Interviewer: A tryptophan on a helix marks this site on a DUF29 domain-containing protein from Methylobacterium. The binder is a nanobody, numbered sequentially rather than by an antibody scheme.

The target sequence is: MVEPAPGTPAALVRRLLANLLKAALTADDRHSLAWRQEARRIRSQLMANPSALERLKIDGLWWLAIGDAEAPELRAEEKMIEWGQPKICPITIAEISASDFDVDRAVQHLRETAATG

The starting nanobody is: QWQLVESGGGLVQAGGSLRLSCTASGFTYRIEGTGWYRQTAGNEREWVAFISSGGSTYYADSVKGRFTISRDNAKNTVYLQMNSLKPEDTAVYYCAAFYFTDDENDFYWGQGTPVTVSS

In silico complex, binder last:
Amino acid sequence: MVEPAPGTPAALVRRLLANLLKAALTADDRHSLAWRQEARRIRSQLMANPSALERLKIDGLWWLAIGDAEAPELRAEEKMIEWGQPKICPITIAEISASDFDVDRAVQHLRETAATG
Amino acid sequence: QWQLVESGGGLVQAGGSLRLSCTASGFTYRIEGTGWYRQTAGNEREWVAFISSGGSTYYADSVKGRFTISRDNAKNTVYLQMNSLKPEDTAVYYCAAFYFTDDENDFYWGQGTPVTVSS
């Protein structure tokens, strides 16, 4: 596999976004909690070197993260994903690296964006 | 040398069709997805469509139902089929290849192909 090494900033942001999306899309509180916890772990890894995030192009990572988050159990909601997905990533690199970044707030933001779409 | 070459632009009457092509060569990193963007003079570049290396496709609302993005891996080419063209589709169209390096990700941009839709 010629994928980037796990733990690169780009790979971590992609996984962060995917975990936030899965947490936002599920009605199952146990799964949502698990994905939020993973997102917090990933964000902690990113914050070991926050300057590495500055050059990332989040929209490309967003498109890939949407694909990652489309689990088989969520595929039946394909209309909701298409209908409710933001076209442009609603979370910026600056927000991810901000000292006040909060996973629960980010998940709620994604839920609100999906409900209006 | 990395090359990303658009073709297929031109002048077309409203209601007509064009197919844009974007051919990649020489890339030293895997292309993870390809997007189409468009730009009119004095405005910011507008996203149009994206296809991931896994085949997932996404479209801006303004083109959904009229434009189709597709990929031919044997030719390293991504297509944008544009049907039911309107004068507001007039723009320079750019393809952009999304890739990762060790420390970054980026879009590599083509030079653009102009499209004019006359009324």

How do they meet?

Designer: Every structure and binding outcome here is computed, with nothing measured. That tryptophan, the target's Trp63, lies against the binder's Trp47, Phe50 and Tyr58. The binder's CDR3 loop covers the neighbouring target surface, including Lys57, Gly60, Leu61 and Leu64. We compare each design with the parent, meaning the best so far.

Interviewer: Suppose we introduce F107W. What happens to binding?

Designer: Predicted binding increases, and this design becomes the parent. In CDR3, Phe107 rests on the target's Lys57 and Gly60. Tryptophan keeps both contacts and also reaches Trp63. That broader coverage probably helps, although the binder's Asp61 loses its salt bridge to target Lys87.

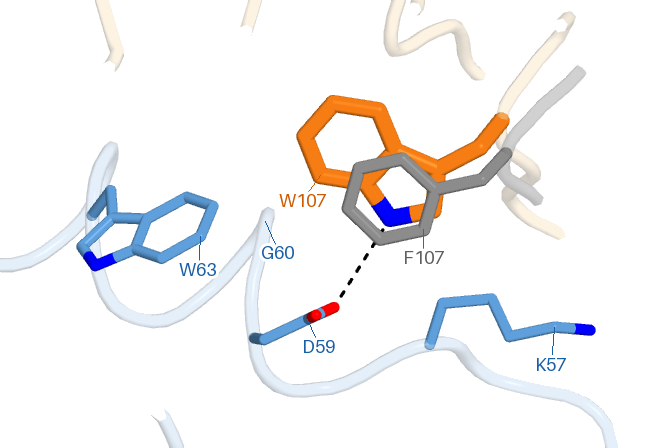
F107W, with the old side chain gray, the new one orange, and target Lys57, Asp59, Gly60 and Trp63 blue. Only one of the repeated predictions is pictured each time, with dashes for its possible hydrogen bonds; some don't hold up in repeat predictions, and the text doesn't count them.

Interviewer: Compared with that parent, does N105I improve binding?

Designer: No, predicted binding declines sharply. Asn105 in CDR3 nestles against the target's Leu56, Lys57 and Leu61 and hydrogen bonds to the Lys57 backbone. With isoleucine, no reliable binding arrangement emerges, perhaps because its branched, nonpolar side chain matches neither that shape nor that bonding.

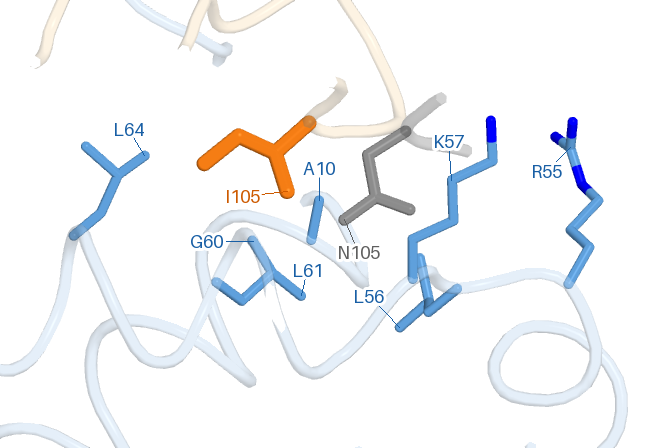
N105I beside target Leu56, Lys57 and Leu61.

Interviewer: True or false: T28F changes binding very little.

Designer: True, as modelled, so the parent stays. Thr28 in CDR1 grazes the target's Met1 and Val2. Phenylalanine leans on Val2 and their backbones hydrogen bond, but the binder's Asp106 loses its salt bridge to target Lys57. These effects may cancel.

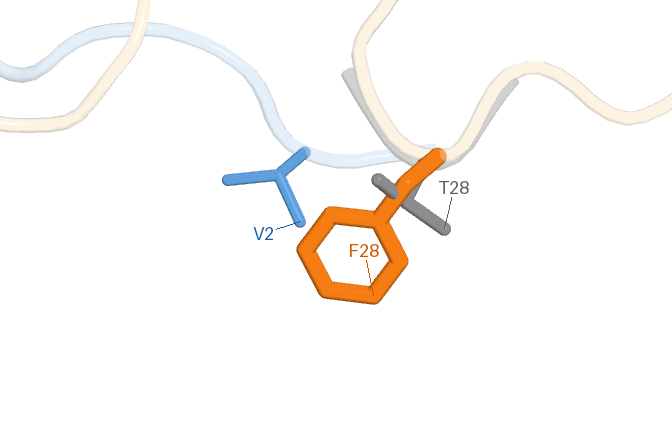
T28F beside target Val2.

Interviewer: Would an F50G design lose grip on the target?

Designer: Yes, its predicted grip loosens. Phe50 in CDR2 presses against the target's Trp63 and Leu64, whereas glycine hardly reaches Trp63. The binder shifts, with its Trp47 leaving Trp63 for target Gly84 and Gln85. The missing ring seems to help seat the nanobody.

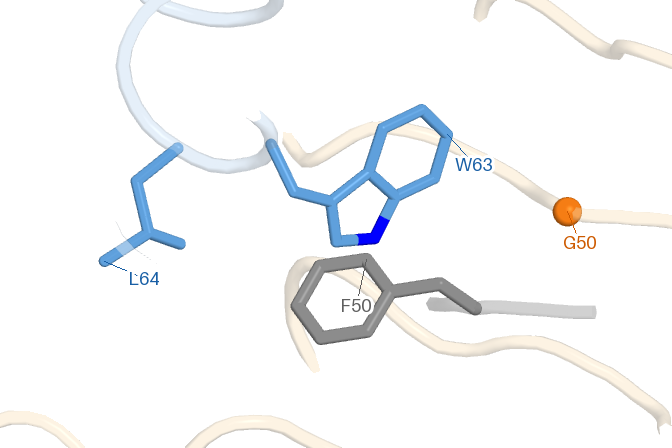
F50G with target Trp63 and Leu64.

Interviewer: After S52F, does the binder attach better?

Designer: No, it is expected to attach far less well. Ser52 in CDR2 only brushes the target's Leu64, and the phenylalanine design cannot be placed with confidence. There may be too little room for a ring.

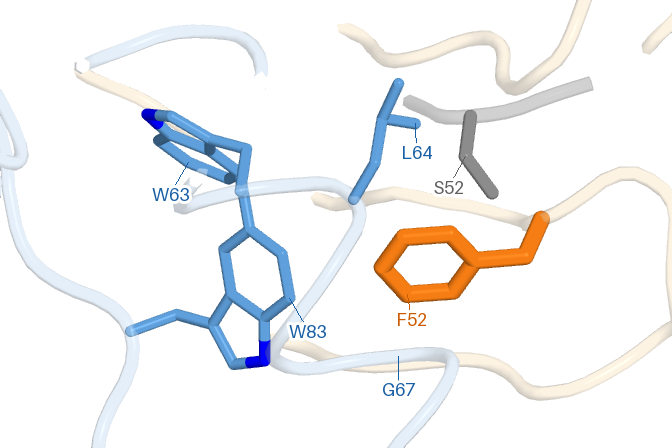
S52F among target Trp63, Leu64, Gly67 and Trp83.

Interviewer: Does S56G sacrifice binding strength?

Designer: No, computed strength is preserved, though the change is not carried forward. Ser56 in CDR2 skims the target's Gly67, and glycine makes no lasting contact. This side chain apparently contributes little.

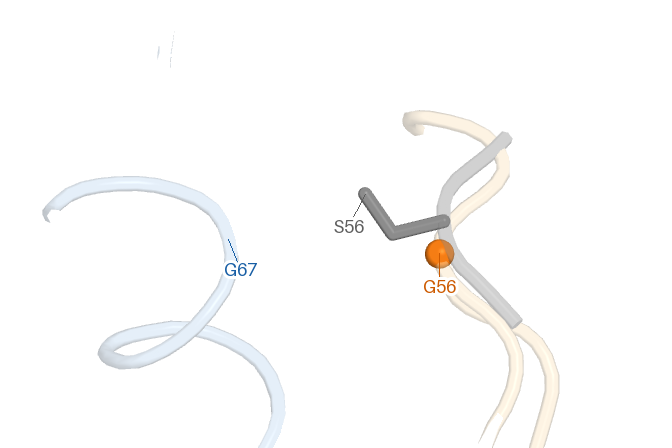
S56G near target Gly67.

Interviewer: What happens to binding with W107I?

Designer: Predicted binding decreases greatly. The binder's Trp107 spans target Lys57, Gly60 and Trp63, while isoleucine yields no dependable pose. Glycine leaves the helix surface open, and a flat ring probably covers it better than a short, branched chain.

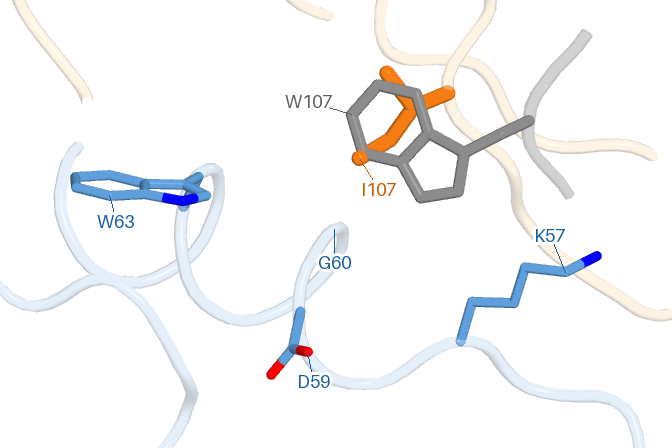
W107I facing target Lys57, Asp59, Gly60 and Trp63.

Interviewer: Does F50L improve on the parent?

Designer: No, modelled binding declines steeply. Where the binder's Phe50 meets target Trp63 and Leu64, leucine gives no trustworthy complex. Being hydrophobic is apparently not enough here.

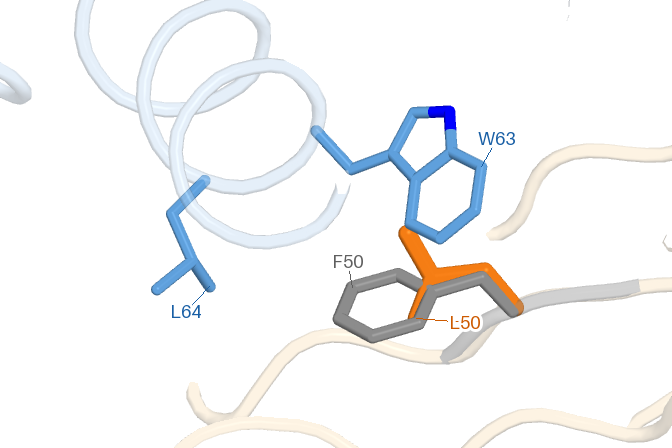
F50L laid onto the parent's pose, with target Trp63 and Leu64.

Interviewer: True or false: Y58W makes little difference.

Designer: False; predicted binding deteriorates. Tyr58 in CDR2 touches the target's Trp63 and Ile66 and hydrogen bonds to the Gly67 backbone. Tryptophan keeps the first two contacts, lies against Gly67 and Gln85, and hydrogen bonds to Gln85 instead. These contacts don't explain the decline, and touching more of the target is no guarantee of a better design.

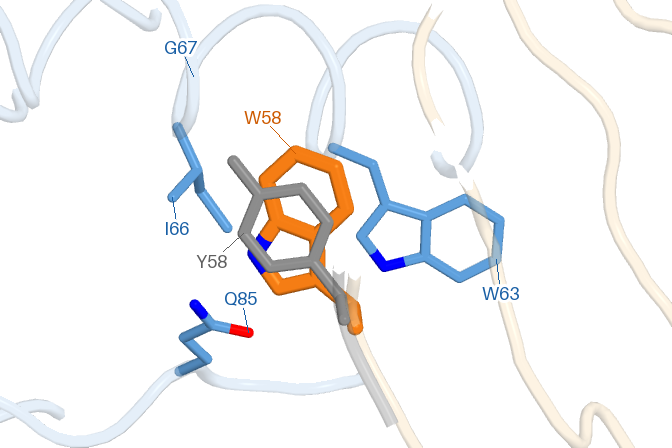
Y58W with target Trp63, Ile66, Gly67 and Gln85.

Interviewer: Would F50I loosen the binder's grip?

Designer: Yes, severely, according to the prediction. With isoleucine replacing the ring against target Trp63 and Leu64, no convincing pose appears. Taken with glycine and leucine, this suggests that binder position 50 needs a broad aromatic face.

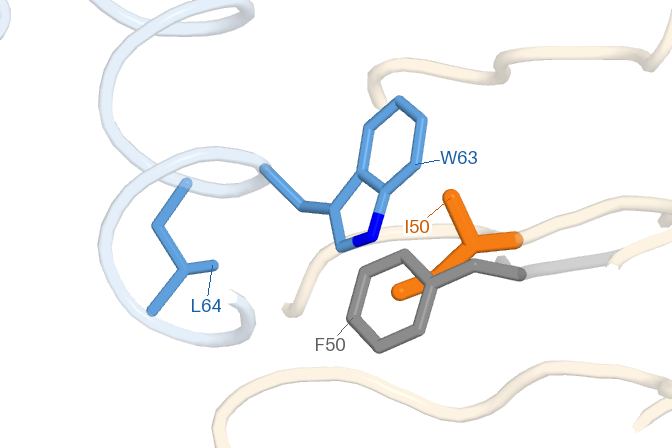
F50I beside target Trp63 and Leu64.

Interviewer: Does the binder attach better after E104G?

Designer: Yes, it is predicted to attach better, and E104G joins F107W in the parent. Glu104 in CDR3 forms a salt bridge with the target's Arg55. Glycine gives that up and only lightly touches target Ala10 and Leu56. The contacts don't account for the gain. Possibly glycine lets the loop settle more comfortably, and salt bridges exposed to water are often worth little.

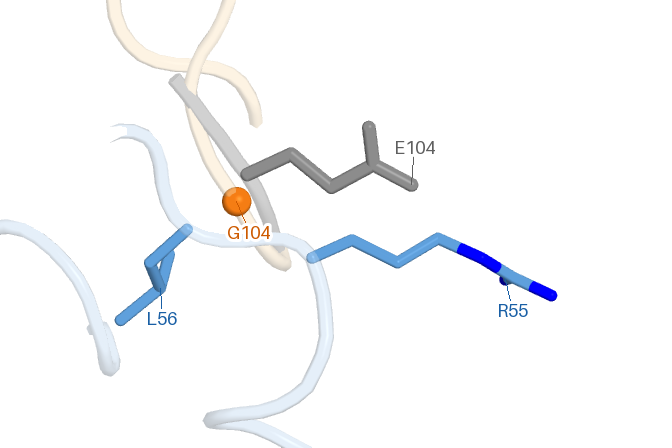
E104G near target Arg55 and Leu56.

Interviewer: In this new parent, does F50L sacrifice strength?

Designer: Yes, much of the predicted strength is lost. The binder's Leu50 still meets target Trp63 but lacks phenylalanine's contact with Leu64, and its Trp107 loses target Lys57. The ring's value may lie in bridging two helix residues at once.

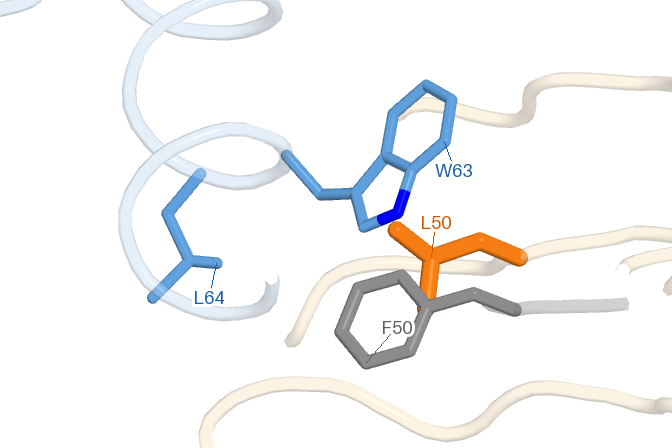
F50L with target Trp63 and Leu64.

Interviewer: Suppose we introduce N105D. How does binding respond?

Designer: Predicted binding stays put, and the parent keeps asparagine. Aspartate retains its contacts with target Ala10, Leu56 and Lys57, including the hydrogen bond to the Lys57 backbone, and adds Leu61. Its nearly identical shape and polar tip probably explain the tolerance.

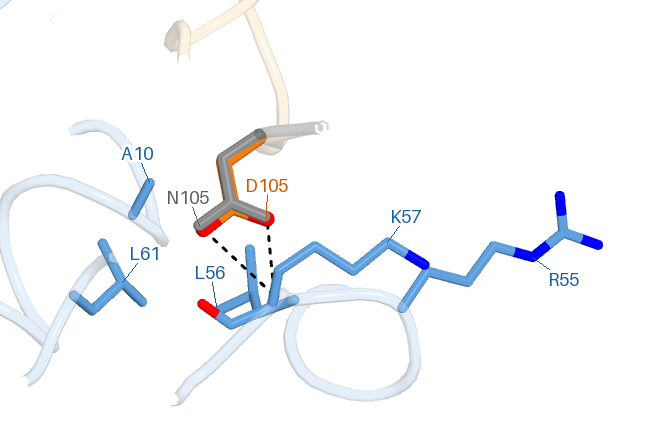
N105D among target Ala10, Leu56, Lys57 and Leu61.

Interviewer: Is binding improved with N105R?

Designer: No, computed binding falls far below the parent's. The binder's Asn105 tucks against target Ala10, Leu56 and Lys57, while the arginine design finds no credible placement. Arginine may be too long, and its positive charge may sit badly near Lys57.

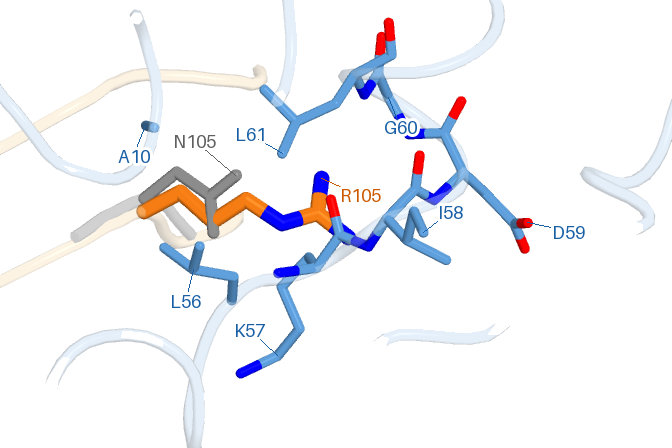
N105R laid onto the parent's pose, with target Ala10, Leu56, Lys57 and Leu61.

Interviewer: True or false: N105S leaves binding much the same.

Designer: False; predicted binding deteriorates greatly. Serine still hydrogen bonds to the target's Lys57 backbone, and gains a backbone-to-backbone bond with Arg55, but loses asparagine's packing against Ala10, Leu56 and Lys57. The position seems to require filling the space as well as making the bond.

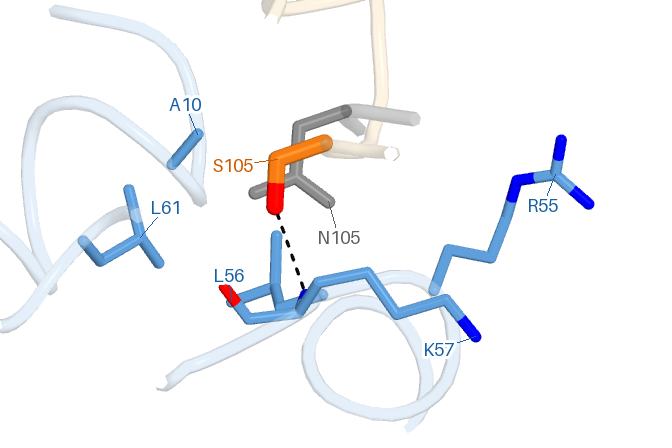
N105S with target Ala10, Arg55, Leu56 and Lys57.

Interviewer: Would a Y58M design lose grip?

Designer: No, its predicted grip tightens, and the change is kept. Tyrosine's hydrogen bonds to the target backbone at Trp63 and Gly67 disappear, but methionine keeps the packing against Trp63 and Ile66 and reaches Lys87. Elsewhere, binder Asp61 regains its salt bridge to target Lys87, and binder Trp107 hydrogen bonds to target Asp59. A flexible hydrophobic chain may fit here better than either ring.

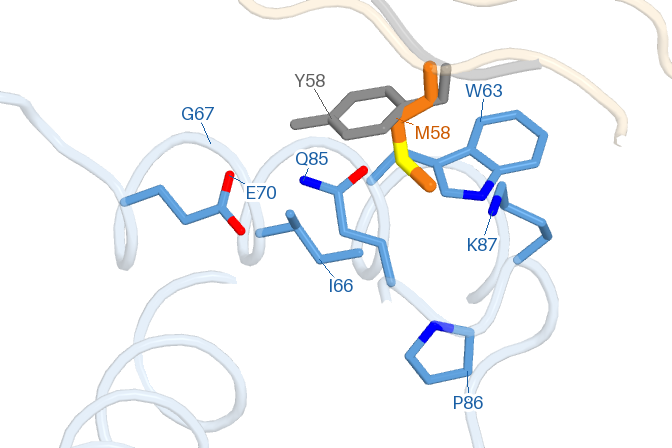
Y58M among target Trp63, Ile66, Gly67 and Lys87.

Interviewer: Which design ranks highest overall?

Designer: F107W/E104G/Y58M, which is predicted to bind far better than the start and has a confidently modelled interface.

Its sequence is: QWQLVESGGGLVQAGGSLRLSCTASGFTYRIEGTGWYRQTAGNEREWVAFISSGGSTMYADSVKGRFTISRDNAKNTVYLQMNSLKPEDTAVYYCAAFYFTDDGNDWYWGQGTPVTVSS

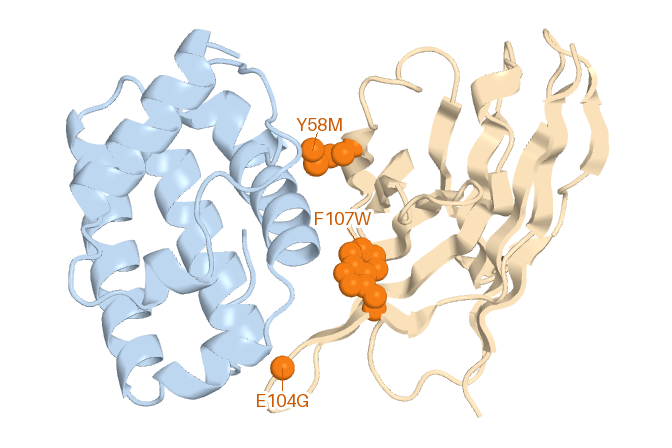
The whole complex, with the target pale blue, the binder pale orange and the F107W/E104G/Y58M changes as orange spheres.

Interviewer: So what does this target want from a binder?

Designer: The predictions favor hydrophobic cover over its helix from Gly60 to Ile66. The binder's Trp47, Phe50, Met58 and Trp107 surround target Trp63, while its Phe98 and Phe100 cover target Leu61 and Leu64. Around these, binder Glu32, Asp61 and Asp106 pair with target Arg14, Lys87 and Lys57 respectively, though no change tests those pairs directly.

On the binder, the predictions prefer phenylalanine at 50, tryptophan at 107, flexible methionine at 58, glycine at 104, and asparagine or aspartate at 105 to combine packing with a bond to the target backbone. Positions 28 and 56 seem indifferent to the changes tried. They argue against removing the ring at 50 or 107, putting a bulky ring at 52, enlarging 58 to tryptophan, or making 105 nonpolar, much longer or shorter.